# Side-chain swaps in a minibinder against a DUF4183 protein

The target is a DUF4183 domain-containing protein from Bacillales, and the sequence used may represent a single domain of it. Its binding site consists of several strands and adjoining loops, which a 65-residue minibinder engages through two helices.

Target sequence: MGLRPMCCGISLGNNSSPLPTLPSDGTGMLISTVTVTVNEPSDAVGLIVSIWSDTSSSTVVGTPLQANVIRFNITRTSDNFMVRDVQNTDFDEMTTTFTAIDMPGTGTFTYTLFGNIVRSTSPGQNENILDVTLTAETLNIVS

Starting binder: EKKYKLKPVLPESAKENFEANARIMLELSGGSDVDKLTYEQIASFLRILFGFNSDEEIDAVVEPQ

Every structure and binding outcome described here is computed, not measured. Each round applies one or more swaps to the working design, the best binder so far, and is judged against it. Residues belong to the binder unless identified as the target's.

## Helix 1 and its partner helix

Round 1 introduces Ala14Thr/Ile24Phe, which is predicted to weaken binding. In helix 1, Ala14 originally grazes target Asp25 and Thr27, and Ile24 grazes target Leu30. The variant cannot be placed reliably on the target. Added bulk may be responsible, but neither swap is tested alone.

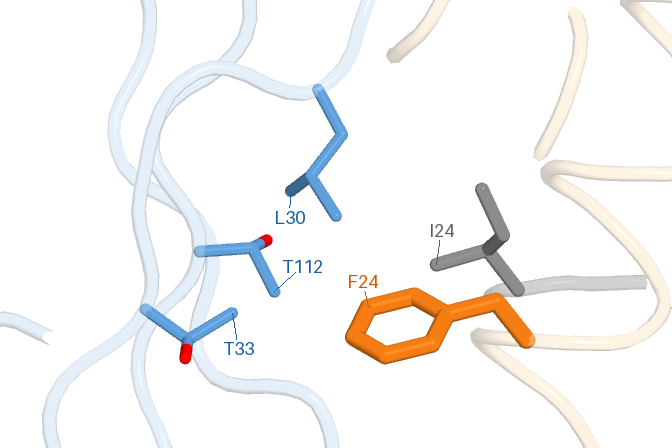
Ile24Phe beside target Leu30, Thr33 and Thr112, with the old side chain gray, the new one orange and target residues blue. Throughout, dashed lines are the polar contacts of just the one model drawn; the description keeps to bonds found in a majority of the models.

In round 2, Ser29Gln is predicted to strengthen binding greatly. Serine only rests against target Thr77. Glutamine keeps that contact and adds hydrogen bonds to the backbone of target Thr77 and to target Asn80, probably because its longer side chain brings an amide within reach. Elsewhere, Ala14 settles against target Asp25 and Asn21 bonds to the target Leu30 backbone, while Leu28 leaves target Thr33. The swap is carried forward.

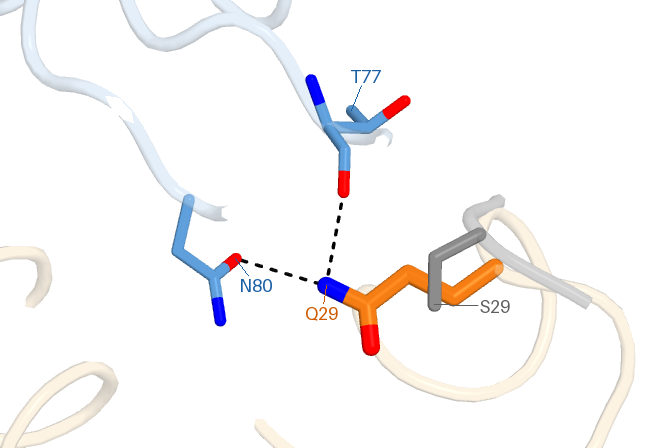
Ser29Gln with target Thr77 and Asn80.

With Ala14His/Ser44Ala in round 3, predicted binding is reduced. Histidine hydrogen-bonds to target Asp25 in place of the bond from alanine's backbone, and position 44 in helix 2 still touches target Asn80. Asn21 loses its packing with target Met29, which may contribute to the decline.

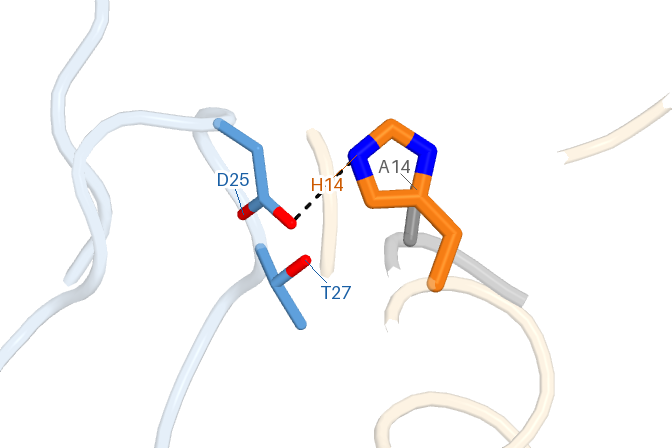
Ala14His with target Asp25 and Thr27.

Round 4 tests Ser13Ala/Arg47Lys, which underperforms in silico. Position 13 still only brushes target Asp25, and lysine preserves the bond from the binder backbone to target Arg71. Although Ile24 gains contact with target Leu30, Ala14 loses both its hydrogen bond and its packing with target Asp25, suggesting a looser hold on that loop.

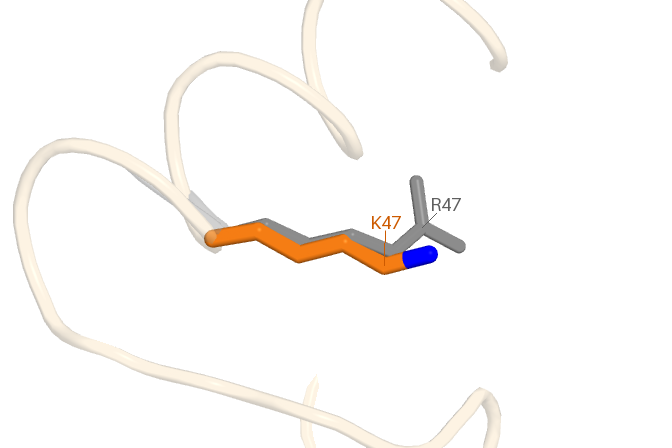
Arg47Lys, with no target residue close enough to draw.

Asn21Gln, in round 5, is predicted to be advantageous and joins the working design. Glutamine retains the contact with target Met29 and the hydrogen bond to the target Leu30 backbone. It gives up asparagine's bond to the target Gly28 backbone and its contact with target Phe114, so the contacts alone do not explain the gain.

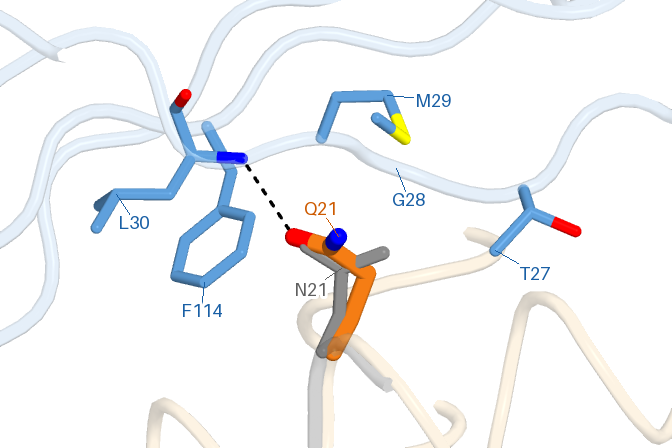
Asn21Gln among target Thr27, Gly28, Met29, Leu30 and Phe114.

Round 6 applies Gln21Phe/Ile24Val, and the modelled interface deteriorates sharply. No dependable binding arrangement emerges. A phenyl ring cannot replace glutamine's hydrogen bond to the target Leu30 backbone, which is a plausible cause, although trimming Ile24 beside the same residue may also matter.

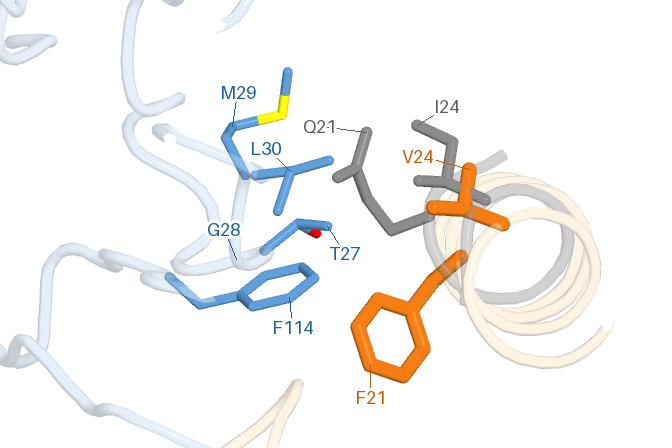
Gln21Phe/Ile24Val near target Gly28, Met29, Leu30 and Phe114.

## The strand face and neighbouring loops

In round 7, Ile48Leu is predicted to be highly damaging. Ile48, in helix 2, bonds through its backbone to target Arg71 and Asn73 and nestles among target Thr75, Asn80, Met82 and Phe114. Leucine keeps the bonds but loses target Asn80 and Met82, while Leu28 gains contact with target Thr77. Because the two side chains are isomers, this surface appears to favor isoleucine's branching close to the backbone.

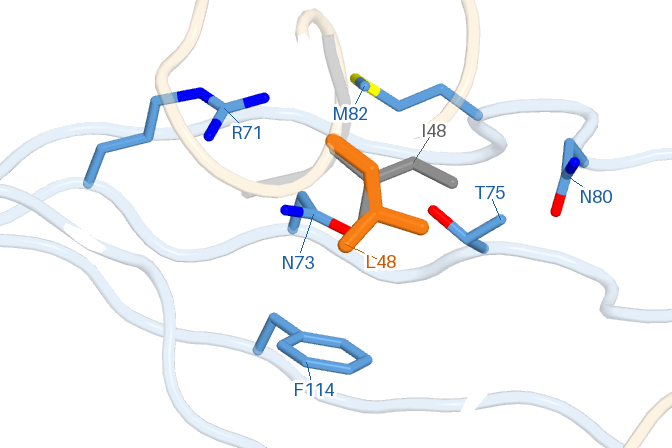
Ile48Leu among target Arg71, Asn73, Thr75, Asn80, Met82 and Phe114.

Round 8 tries Asn17Leu, and predicted binding is greatly reduced. Asparagine hydrogen-bonds to target Asp25 and lies against target Thr27. Leucine touches target Pro23 and Thr27, but its side chain offers the aspartate no donor. The extra nonpolar contact apparently cannot replace the polar one.

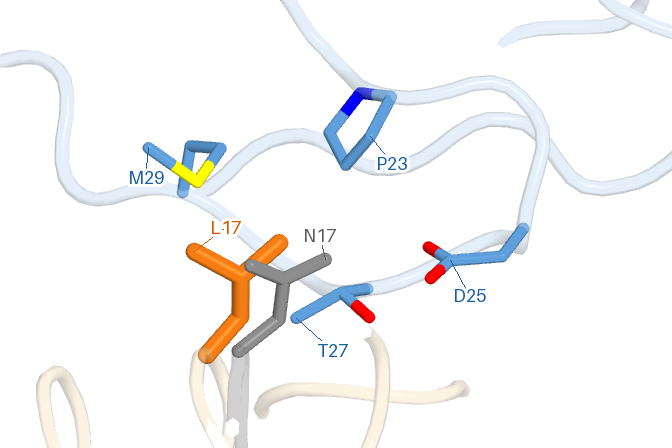
Asn17Leu with target Pro23, Asp25, Thr27 and Met29.

Phe45Ile, in round 9, underperforms by a wide margin in silico. Both side chains merely skim target Asn80, and Ser44 even gains a hydrogen bond to it. These contacts do not account for the loss, so the ring may instead support the binder's own fold.

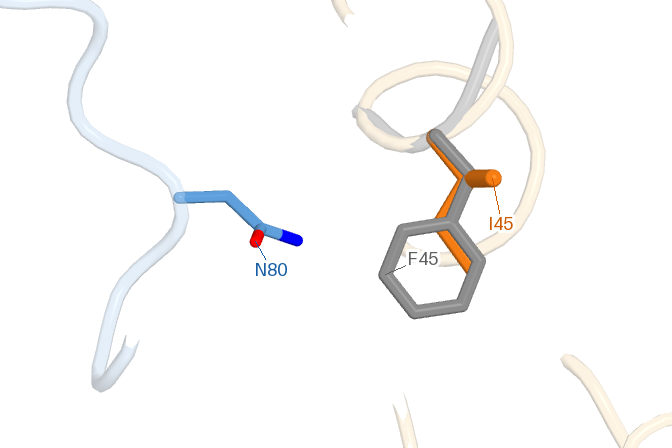
Phe45Ile beside target Asn80.

Round 10 tests Phe45Tyr, which is predicted to be tolerated, with no clear gain. Contact with target Asn80 remains marginal. Together with the isoleucine result, this suggests that the position needs an aromatic ring and has room for a hydroxyl. The working design keeps phenylalanine.

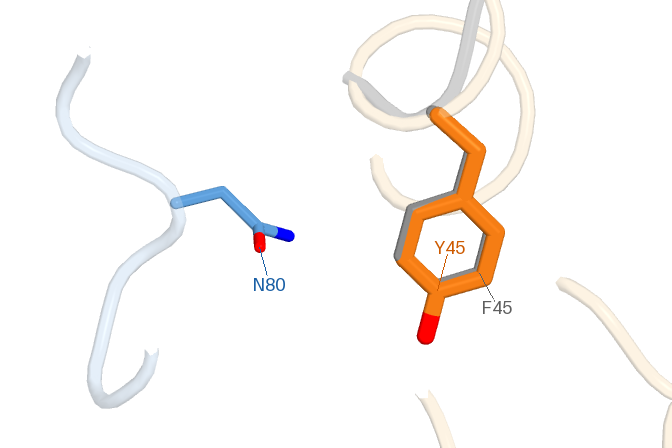
Phe45Tyr beside target Asn80.

In round 11, Gln29Asn is predicted to weaken binding. Asparagine still touches target Thr77 and bonds to its backbone, but the hydrogen bond to target Asn80 disappears. Shorter by a methylene group, it seems unable to span both partners.

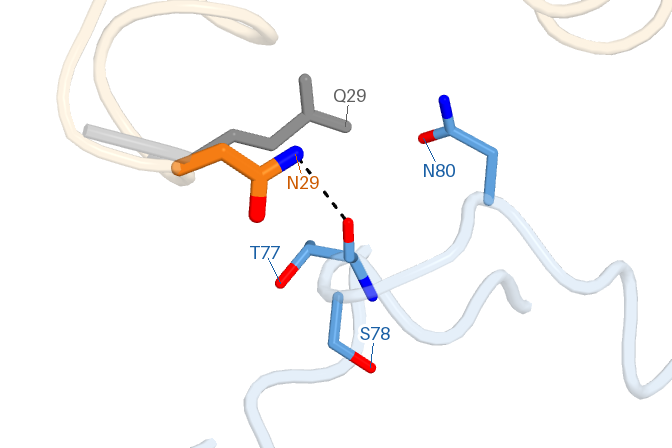
Gln29Asn with target Thr77, Ser78 and Asn80.

Round 12 introduces Ala20Glu/Met25Ile, and the modelled interface improves. Position 20 has no persistent target contact before or after, and isoleucine lies against target Phe114 as methionine does. Ser13 gains a hydrogen bond to target Asp25, and Leu28 gains contact with target Thr77. Helix 1 may therefore sit better, though neither swap can be credited alone. Both are carried forward.

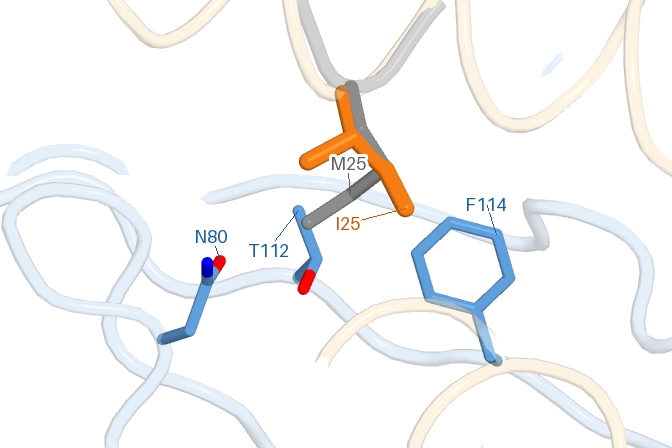
Met25Ile with target Asn80, Thr112 and Phe114.

## The binder's periphery and loop-facing side

With Lys36Glu in round 13, predicted binding is essentially unchanged, and the swap is not kept. Neither residue at this binder loop position engages the target steadily, which may be why reversing the charge matters little.

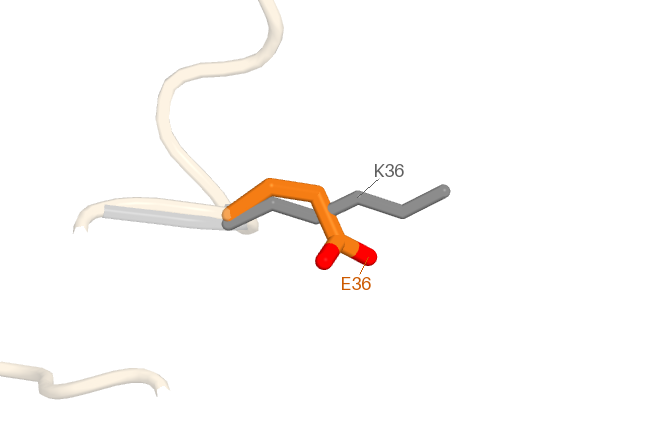
Lys36Glu, with no target residue within drawing range.

Tyr39Arg, in round 14, is predicted to weaken binding severely. Tyr39 in helix 2 makes no lasting target contact, yet the variant has no reliable placement. Replacing an aromatic ring with a flexible, charged side chain may disturb the binder's internal packing.

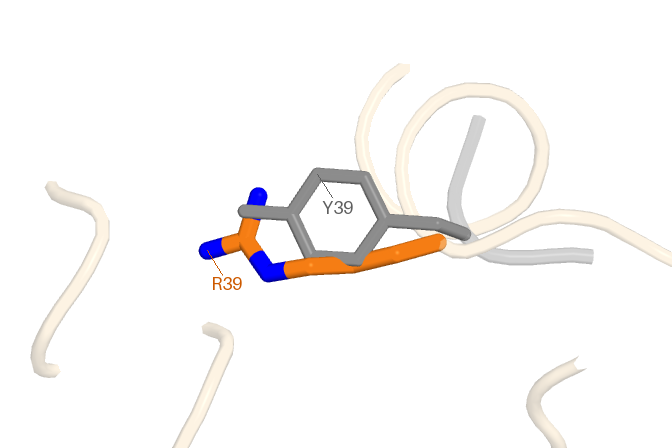
Tyr39Arg laid onto the earlier design's pose, with no target residue near enough to show.

Round 15 applies Ser13Phe/Ala14Trp, which underperforms in silico. Both aromatic residues lean against target Asp25, but the hydrogen bonds to it from Ser13 and the Ala14 backbone are gone. The charged aspartate is probably better served by donors than by bulky rings.

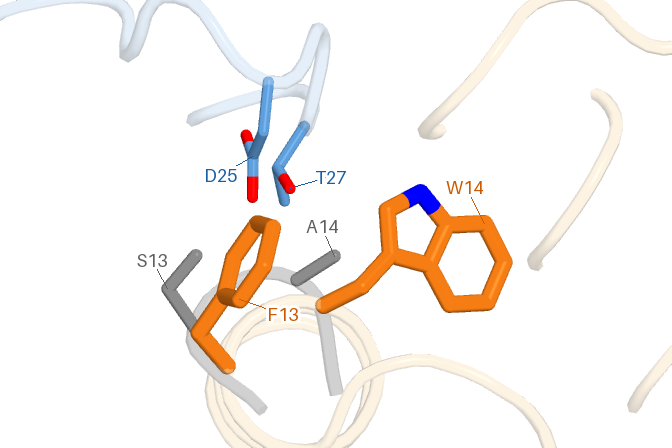
Ser13Phe/Ala14Trp with target Asp25 and Thr27.

In round 16, Phe18Tyr/Arg47Gln is predicted to be very damaging. In the working design, Phe18 grazes target Thr27, while Arg47 rests on target Met82 and bonds through its backbone to target Arg71. The variant's position is too uncertain to assign contacts, and either swap could be responsible.

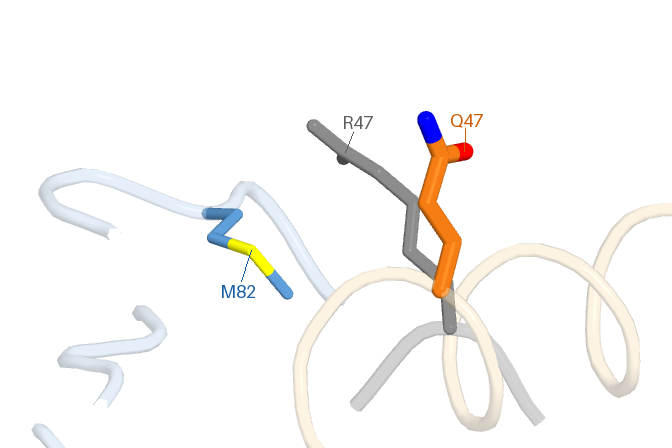
Arg47Gln laid onto the earlier design's pose, beside target Met82.

Round 17 tests Val34Pro, and predicted binding is sharply reduced. This loop position has no steady target contact in either form, and a new bond from Ser44 to target Asn80 does not explain the loss. Proline restricts the backbone and removes an amide hydrogen, which may strain the link between the helices.

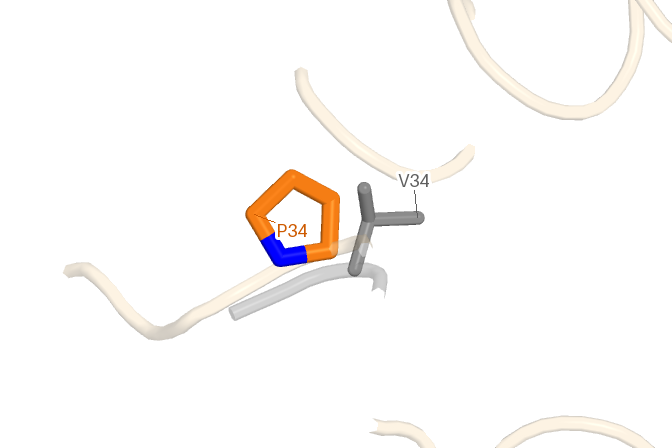
Val34Pro, with no target residue close enough to draw.

Glu19Arg, in round 18, leaves predicted binding about the same and is not adopted. Neither side chain holds a target contact, consistent with a helix 1 position that accepts either charge.

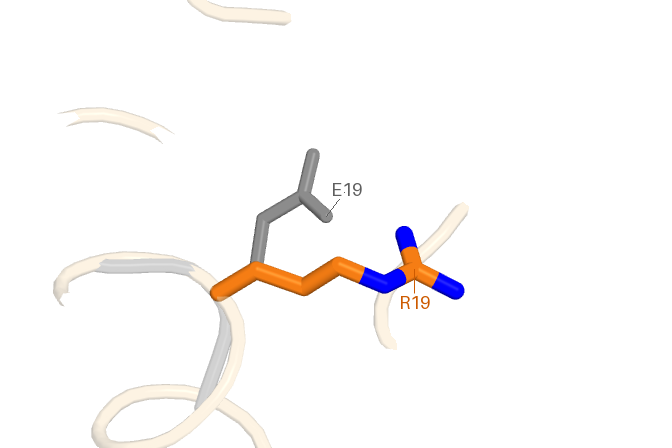
Glu19Arg, with no target residue near enough to show.

Round 19 applies the reversion Gln21Asn, and the modelled interface deteriorates. Both residues now touch target Met29 and Phe114, but asparagine bonds to the backbone of target Gly28 instead of target Leu30. Glutamine's extra reach probably suits this spot better. The lost bond cannot be the whole explanation, since asparagine makes it going into round 5 and still trails glutamine.

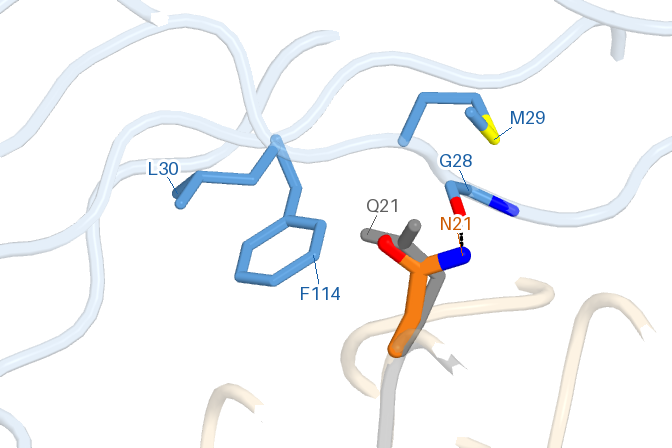
Gln21Asn with target Gly28, Met29, Leu30 and Phe114.

## The interface as a whole

The best design carries Ala20Glu/Asn21Gln/Met25Ile/Ser29Gln. It far outperforms the starting binder in silico, and its interface is predicted with confidence.

Final binder: EKKYKLKPVLPESAKENFEEQARIILELQGGSDVDKLTYEQIASFLRILFGFNSDEEIDAVVEPQ

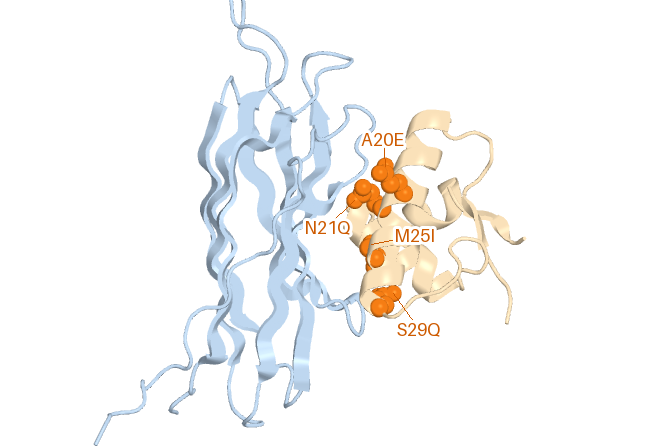
The final complex, with the target pale blue, the binder pale orange and side chains that differ from the start as orange spheres.

Along helix 1, the predictions favor polar side chains of suitable length. Gln29 bridges target Thr77 and Asn80, Gln21 reaches the target Leu30 backbone, and asparagine does less well at both positions. Ser13, the Ala14 backbone and Asn17 hydrogen-bond to target Asp25. Leucine at 17 is disfavored, as are the variants with larger residues at 13 or 14, although these all carry paired swaps.

On the strands, the predictions favor closely fitted nonpolar side chains. Ile25, Ile48 and Leu49 gather around target Phe114, and even leucine is a poor substitute at 48. Ser44 and Arg47 add contacts with target Asn80, Arg71 and Met82. Leu49 and Phe50, neither of them varied, hold the target loop from Gly26 to Gly28.

Away from the main contacts, the predictions tolerate charge reversal at 19 and 36. They favor keeping an aromatic ring at 45 and avoiding arginine at 39 and proline at 34, probably because these positions maintain the fold that presents both helices to the target.